Side-chain replacements in a nanobody against a Bacillales response regulator receiver domain

The surface covered by the binder was one face of a helix near the target's N-terminus, together with neighbouring loop and strand residues. It mixed charged side chains with aromatic and aliphatic ones. The target was a response regulator receiver domain-containing protein from Bacillales, and the binder was a 119-residue nanobody. All structures and binding effects here were computed, and none was measured in a laboratory.

Target sequence: MIVEDDRKIAGYLYDFIEKYGYDVLTVDNFENLMDSFRAFRPDLVLLDINLPSFDGFYWCRQIRLESICPVIFISARTGEMDQVMALENGGDDFITKPFHPDVVMAKIRSQVRRAYGEYAVAHQERILQEEGTA

Starting binder sequence: QVQLAETGGGLVQPGGARTLSCAASESLLGNYALGWYRQAPGKPRELVAEIFRAGWAYYGDSLKGRFTISRDNAANTVNLQMNNLAPEDTALYYCNADYFTGFDSVDYWGQGTQVTVSS

This is the structural model for those sequences.
């Protein structure tokens, strides 16, 4: 699940992550993100800190009331205080803007493996083999 | 370098419908967002709709759900279906292709096609 109010960044993330075989939702309602979270039931959330109405730290706290789903923050800053705030609000990792797509995918794969184990990785590899990719 | 050519503009009666089409000169199977913008006389250019490579679509706030964007990556085209047109929809409609990676942004624009809704 992608929570990002800049449609260009959200669309780029959508396209890139979908390309690697993930099921992706881009949130369009920033007033009540939890409706989208409950409906989509994501295995991972990419969460921008700077959002309309409530920030990403607020939404991470709301997610943590119901779920241990991995949350990776997206930040325009790399300051040590921003990283501390991410961890204190229940975040699992962060990505800085501007971001490199390989870093995004590495962090997603790492969090998926840590949270759900080798089944997610093995399932992805099995799907690729069944589609005849050499 | 991408060249964009819009078609489908013209005069339309109120409540009518029209489909705009935009053809790209080269393959847009990459990370291009394709979209439509419009500009009425004396007004700033505004986003009408945008569609990303994998099919996620975004619509401008003023459209009231009357417009639908679609893309055909194999044909290198983007279409805008416009329904229930009103005089306030009169504008020059531009096709846009935008390559955005978080590092770079490169925009390509068509010349525009005029849509005029009679009052």
């Amino acid at each position: 699940m992608i929570v990002e109010d800049d449609r260009k960044i959200a669309g780029y993330l959508y396209d890139f992550i979908e390309k690697y075989g993930y099921d992706v939702l881009t949130v369009d309602n920033f007033e009540n993100l939890m409706d989208s979270f409950r409906a989509f039931r994501p295995d991972l959330v990419l969460l921008d800190i700077n959002l309309p109405s409530f920030d990403g730290f607020y939404w991470c706290r709301q997610i943590r009331l119901e779920s241990i789903c991995p949350v990776i923050f997206i930040s325009a800053r790399t300051g040590e205080m921003d990283q501390v705030m991410a961890l204190e609000n229940g975040g699992d990792d962060f990505i800085t803007k501007p971001f490199h797509p390989d870093v995004v995918m590495a962090k997603i794969r790492s969090q998926v493996r840590r949270a759900y184990g080798e089944y997610a990785v093995a399932h992805q590899e099995r799907i690729l083999q069944e589609e005849g990719t050499a | 370098q991408v060249q964009l050519a819009e078609t489908g503009g013209g005069l339309v009666q109120p409540g009518g419908a029209r489909t705009l089409s935009c053809a790209a000169s080269e393959s847009l199977l990459g990370n291009y967002a394709l979209g439509w913008y419009r500009q009425a006389p004396g007004k700033p250019r505004e986003l009408v709709a945008e569609i990303f490579r994998a099919g996620w679509a975004y619509y401008g706030d003023s459209l009231k759900g009357r417009f639908t964007i679609s893309r055909d990556n194999a044909a290198n085209t983007v279409n805008l279906q416009m329904n229930n047109l009103a005089p306030e929809d009169t504008a020059l409609y531009y096709c846009n292709a935008d390559y955005f990676t978080g590092f770079d942004s490169v925009d390509y624009w068509g010349q525009g096609t005029q849509v005029t809704v009679s009052s």

Numbering ran sequentially along each chain, without an antibody scheme. In the starting model, the binder's framework residues Y37 and L47 met target R7, CDR2 lay along the helix from R7 to E18, and CDR3 reached target K8, I9, Y12 and the loop around P98. Each round altered the binder and was compared with the baseline, the best design up to that point.

Round 1 made F52D/Y58W in CDR2, and in comparison to the baseline this binder showed a predicted loss of affinity. Binder F52 had rested against target K8 and G11, and binder Y58 against R7. The variant had no reliable pose. Glycine leaves a bare patch on a helix that a ring can cover, and aspartate may have suited that patch poorly. The baseline stood.

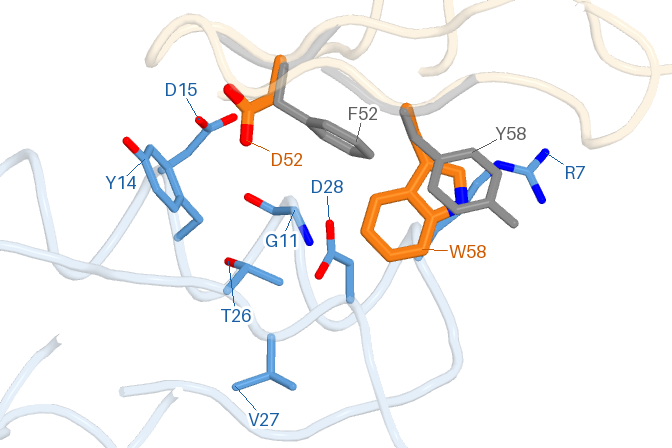
F52D/Y58W laid onto the earlier pose near target R7, G11 and D15, with old side chains gray, new ones orange and target residues blue. Each close-up shows one of several predicted models, with close polar atoms joined by dashes; some don't hold up in repeat predictions, and the text doesn't count them.

In round 2, incorporating N31G/F52L was predicted to reduce affinity. Binder N31 in CDR1 had no consistent contact, so suspicion fell on losing the ring at 52, although glycine could also have loosened CDR1. No dependable pose emerged, and the pair was dropped.

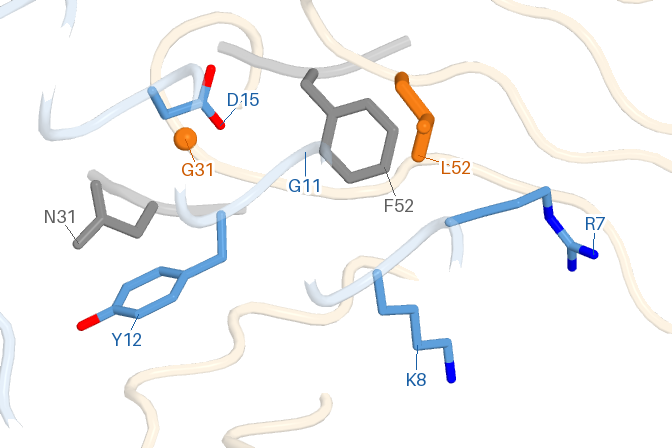
N31G/F52L, with target K8, G11 and Y12.

Round 3 was D98N/G102F in CDR3, and the computed call was better. Binder D98 had formed a salt bridge with target K8, which N98 exchanged for a hydrogen bond. G102 had only grazed target P98, whereas F102 lay against I9, Y12, K97, P98 and F99. Covering this largely hydrophobic patch plausibly supplied the gain, though neither replacement was tested alone. Both entered the baseline.

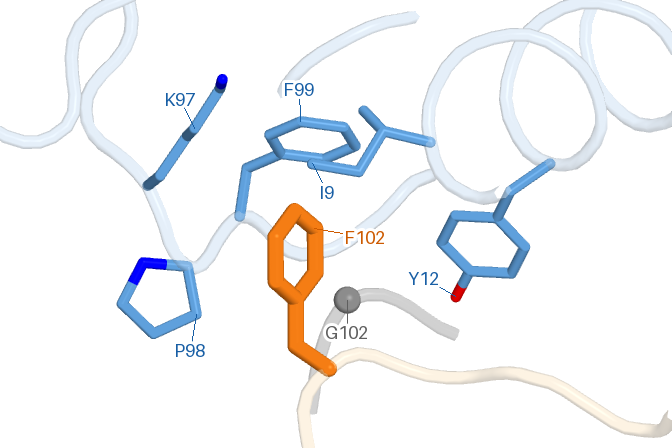
G102F beside target I9, Y12, K97, P98 and F99.

Round 4 combined F52E/T101M/F102Q, and the predicted consequence was greatly weakened binding. Binder F52 had covered target G11, T101 had touched Y12, and F102 had occupied the hydrophobic patch. With no trustworthy pose, the loss could not be assigned among them. None was kept.

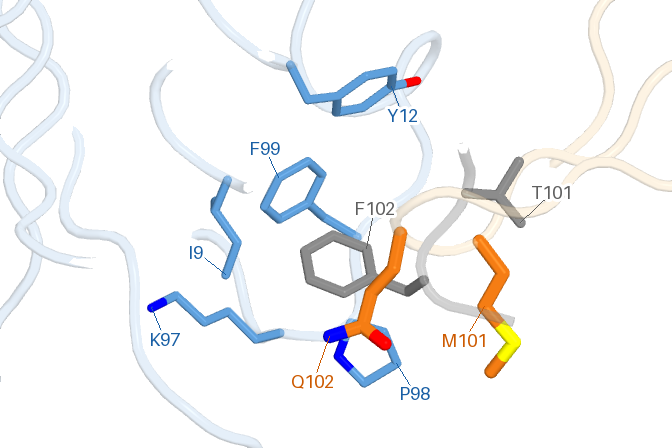
T101M and F102Q near target I9, Y12 and F99.

Round 5 indicated that, should the binder carry F52L/W56H/F102V, its affinity would be expected to fall sharply. Binder W56 in CDR2 had spread across target R7, A10, G11, Y14 and T26. Each replacement shrank an aromatic contact residue, perhaps removing too much surface at once, but the model settled on no pose that could show this. The baseline stayed.

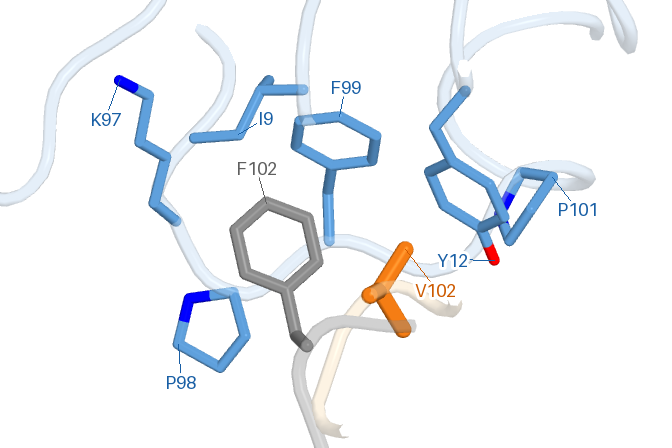
F102V laid onto the earlier pose, near target I9, Y12, P98 and F99.

Introduced into the baseline in round 6, F52Y/G55A/F102M produced a large loss in modelled binding. Binder G55 had only brushed target Y14, and methionine kept position 102 nonpolar. A hydroxyl at 52 might have crowded the helix, or alanine might have strained the CDR2 turn. The pose was too uncertain to decide, and the set was discarded.

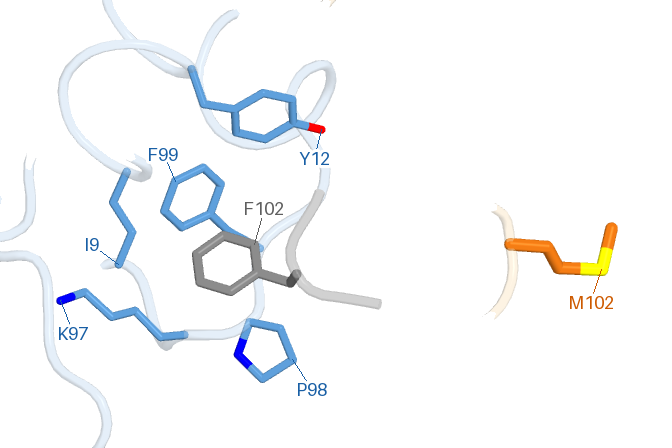
F102M laid onto the earlier pose, near target I9, Y12 and F99.

Round 7 made W56L/F102E, and against the baseline the binder showed a predicted gain in affinity. Of the tryptophan's broad footprint, binder L56 retained only target Y14. Binder E102 still lay against I9, P98 and F99, but no longer Y12 or K97, and formed no salt bridge. These reduced contacts did not explain the gain. It did suggest that neither ring was indispensable, and both replacements were carried forward.

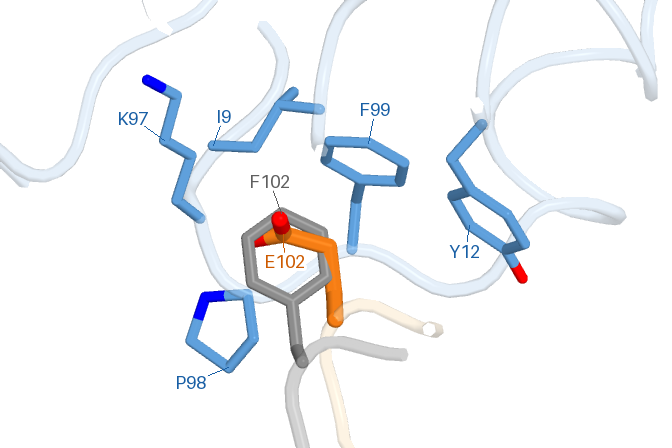
F102E with target I9, Y12, K97, P98 and F99.

In round 8, incorporating A33R/E50L/A54L was predicted to reduce affinity severely. Binder A33 in CDR1 had sat at the edge of target K8. In CDR2, E50 had formed salt bridges with R7 and K8, and A54 had fitted against Y14, D15 and E18. No reliable pose remained. Removing an acid and adding arginine beside two basic target residues was a likely liability, and leucine may have crowded position 54. The baseline was unchanged.

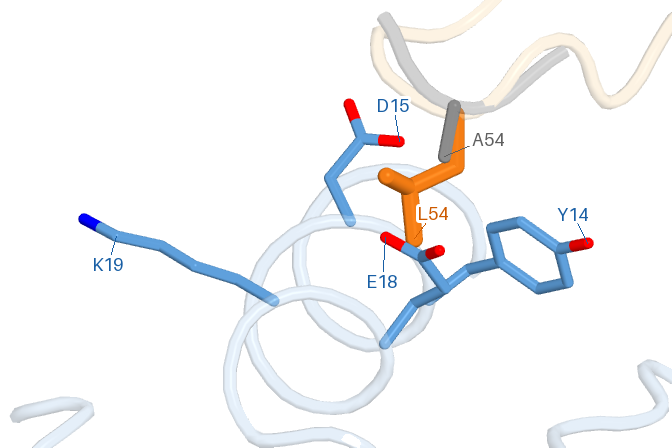
A54L laid onto the earlier pose, beside target Y14, D15 and E18.

For round 9, F52H/F100Y, the computed call was much worse. Binder H52 kept the phenylalanine's contacts with target K8 and G11. Binder F100 had lain against K8, I9 and Y12, while Y100 gave up I9, touched G11 and hydrogen-bonded to D15. Binder E102 also lost I9. The new hydrogen bond may have drawn CDR3 away from nonpolar packing that was worth more. Neither replacement was retained.

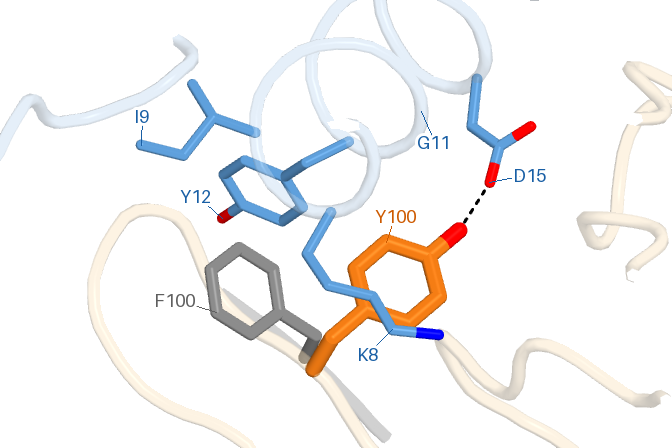
F100Y among target K8, I9, G11, Y12 and D15.

Round 10 brought A54S/N98Y/F103E, with markedly weakened binding as the predicted consequence. Binder S54 added a hydrogen bond to target D15 but lost packing on D15 and E18. Binder Y98 leaned on K8 without the asparagine's hydrogen bond. F103 had lain on the target's P98, F99 and H100, whereas E103 found no steady partner. Binder F100, T101 and E102 also lost K8, Y12 and I9 respectively, suggesting a wider loosening of CDR3. The variant was set aside.

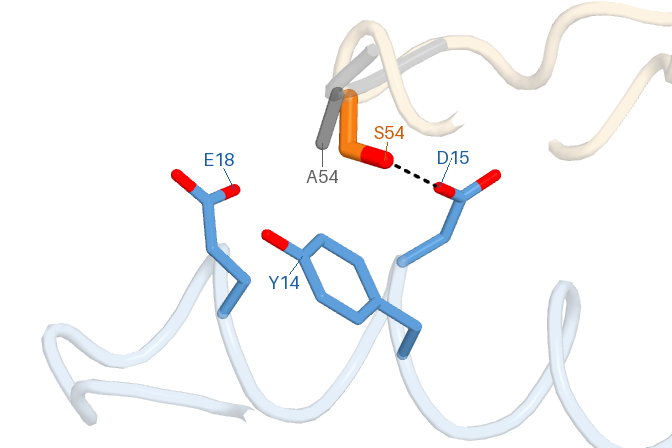
A54S next to target Y14, D15 and E18.

Round 11 predicted that, should the binder carry F52N/F100Q, its affinity would drop steeply. Amides replaced the rings that had covered target K8 and G11 from position 52, and K8, I9 and Y12 from position 100. No credible pose was found, consistent with these sites preferring nonpolar cover. The baseline held.

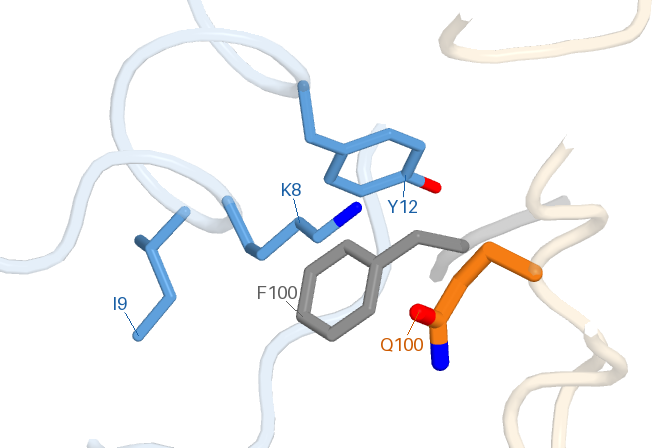
F100Q laid onto the earlier pose, near target K8, I9 and Y12.

Introduced in round 12, A54K/F103W produced a large predicted loss in binding. Binder K54 kept the backbone hydrogen bond to target D15 and gained a salt bridge with E18. Binder W103, however, touched only target H100, leaving P98 and F99, and binder E102 lost I9. An exposed salt bridge often contributes little, and this one apparently did not offset the poorer CDR3 fit. Both were dropped.

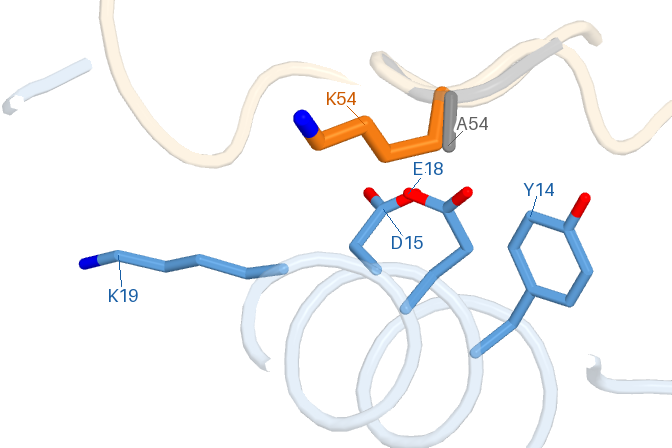
A54K beside target Y14, D15 and E18.

Round 13 made L56I/Y58L, and relative to the baseline the binder showed a large computed loss of affinity. Binder L56 had touched target Y14, and Y58 had lain against R7. An aromatic face stacks well on arginine, which leucine cannot reproduce, and isoleucine branches closer to the backbone. Either could have mattered, since no dependable pose was obtained. The baseline remained.

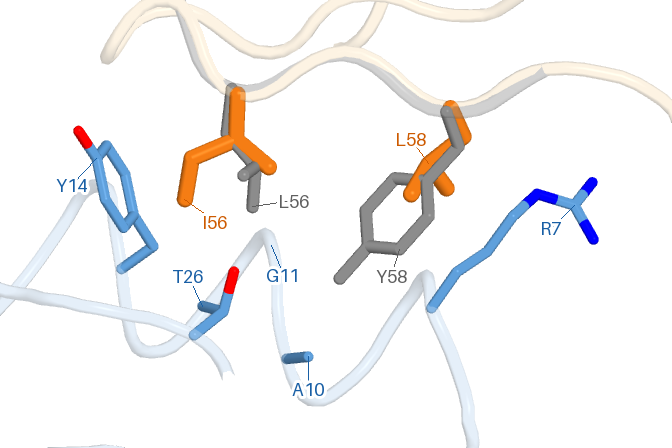
L56I/Y58L laid onto the earlier pose, near target R7, Y14 and T26.

In round 14, incorporating Y58N/F103Y was predicted to reduce affinity greatly. Binder N58 still touched target R7, but Y103 held no steady contact with the target loop. Binder Y59 gained a backbone hydrogen bond to R7, N98 packed on K8, and E102 reached target H100. Meanwhile Y37 lost its hydrogen bond to R7, E50 its salt bridge to R7, and A54 its packing on D15. The interface appeared to have shifted at the expense of its original hold on R7, and the pair was not kept.

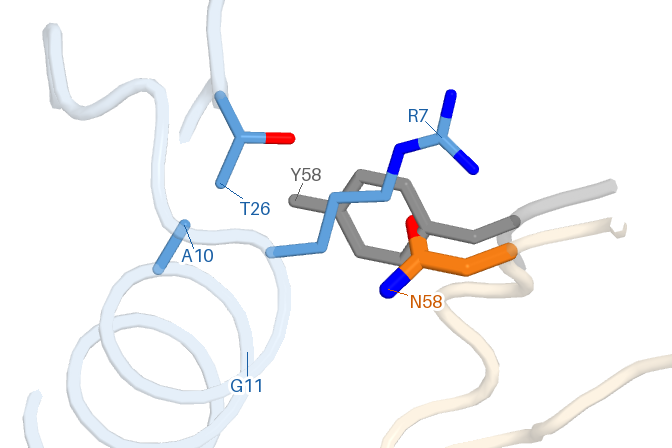
Y58N with target R7, A10, G11 and T26.

Round 15 was F100W/E102F/S105D in CDR3, and the computed call was better. Binder W100 covered target K8, I9 and Y12 as phenylalanine had, with a larger ring. F102 kept I9, P98 and F99 and regained K97. S105 had lacked a steady contact, whereas D105 formed a salt bridge with K8. Binder F52 no longer touched K8. More nonpolar cover and a complementary charge probably both helped, though their shares could not be separated. All three joined the baseline.

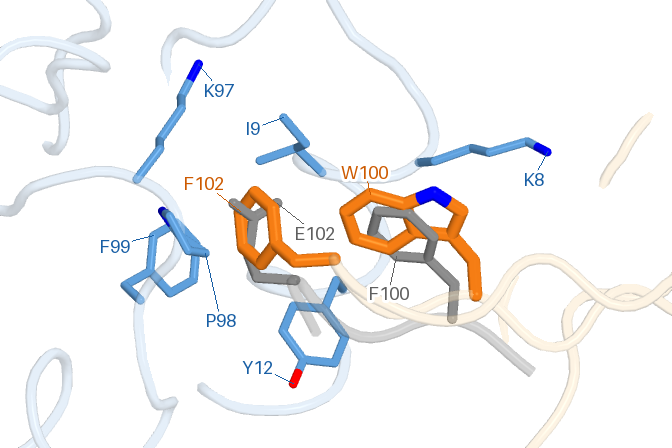
F100W and E102F with target K8, I9, Y12, K97, P98 and F99.

Round 16 made F52L/L56M, and the predicted consequence was much weaker binding. Binder F52 had covered target G11, and L56 had touched Y14 and T26. Both sites stayed hydrophobic, yet no reliable pose survived, suggesting that shape mattered as well. The baseline was retained.

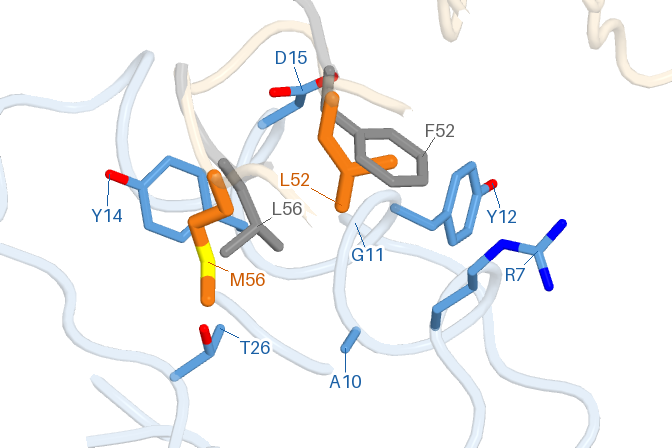
F52L/L56M laid onto the earlier pose, near target G11, Y14 and T26.

The best design was that of round 15, carrying W56L/D98N/F100W/G102F/S105D relative to the start. Its predicted binding was far better than that of the starting binder, and its interface was modelled with confidence.

Final binder sequence: QVQLAETGGGLVQPGGARTLSCAASESLLGNYALGWYRQAPGKPRELVAEIFRAGLAYYGDSLKGRFTISRDNAANTVNLQMNNLAPEDTALYYCNANYWTFFDDVDYWGQGTQVTVSS

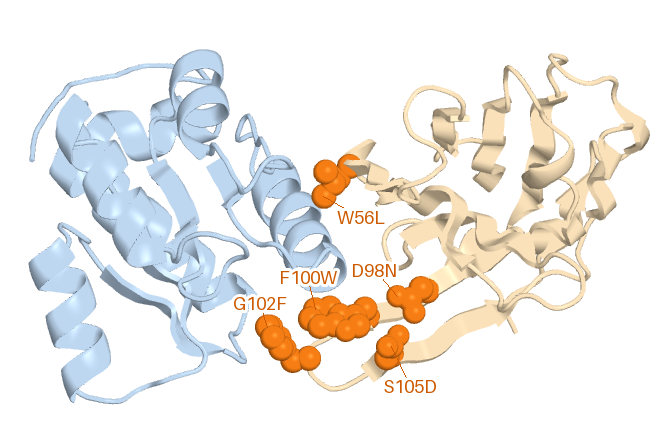
The whole final complex, with the target pale blue, the binder pale orange and side chains differing from the start as orange spheres.

Because replacements always came in groups, the preferences at single positions remained inferences. At the basic end of the target helix, the predictions favored acids and aromatic support: binder E50, Y37, L47 and Y58 around target R7, and D105 paired with K8. Further along, they favored phenylalanine at binder 52 over target G11, since every variant that replaced it fared worse. They also favored a small alanine at 54, the backbones of 53 and 54 bonded to target D15, and leucine at 56 against Y14 and T26.

In CDR3, the predictions favored tryptophan or phenylalanine at binder 100 over target K8, I9 and Y12, and phenylalanine at 103 against target P98. Position 102 was best served by phenylalanine against target I9 and K97 to F99, although it tolerated glutamate. The changes to avoid, on these predictions, were replacing binder F52, Y58 or F103, enlarging A54, removing acidic charge near target R7 while adding a base near K8, and trading nonpolar packing for an extra hydrogen bond or exposed salt bridge.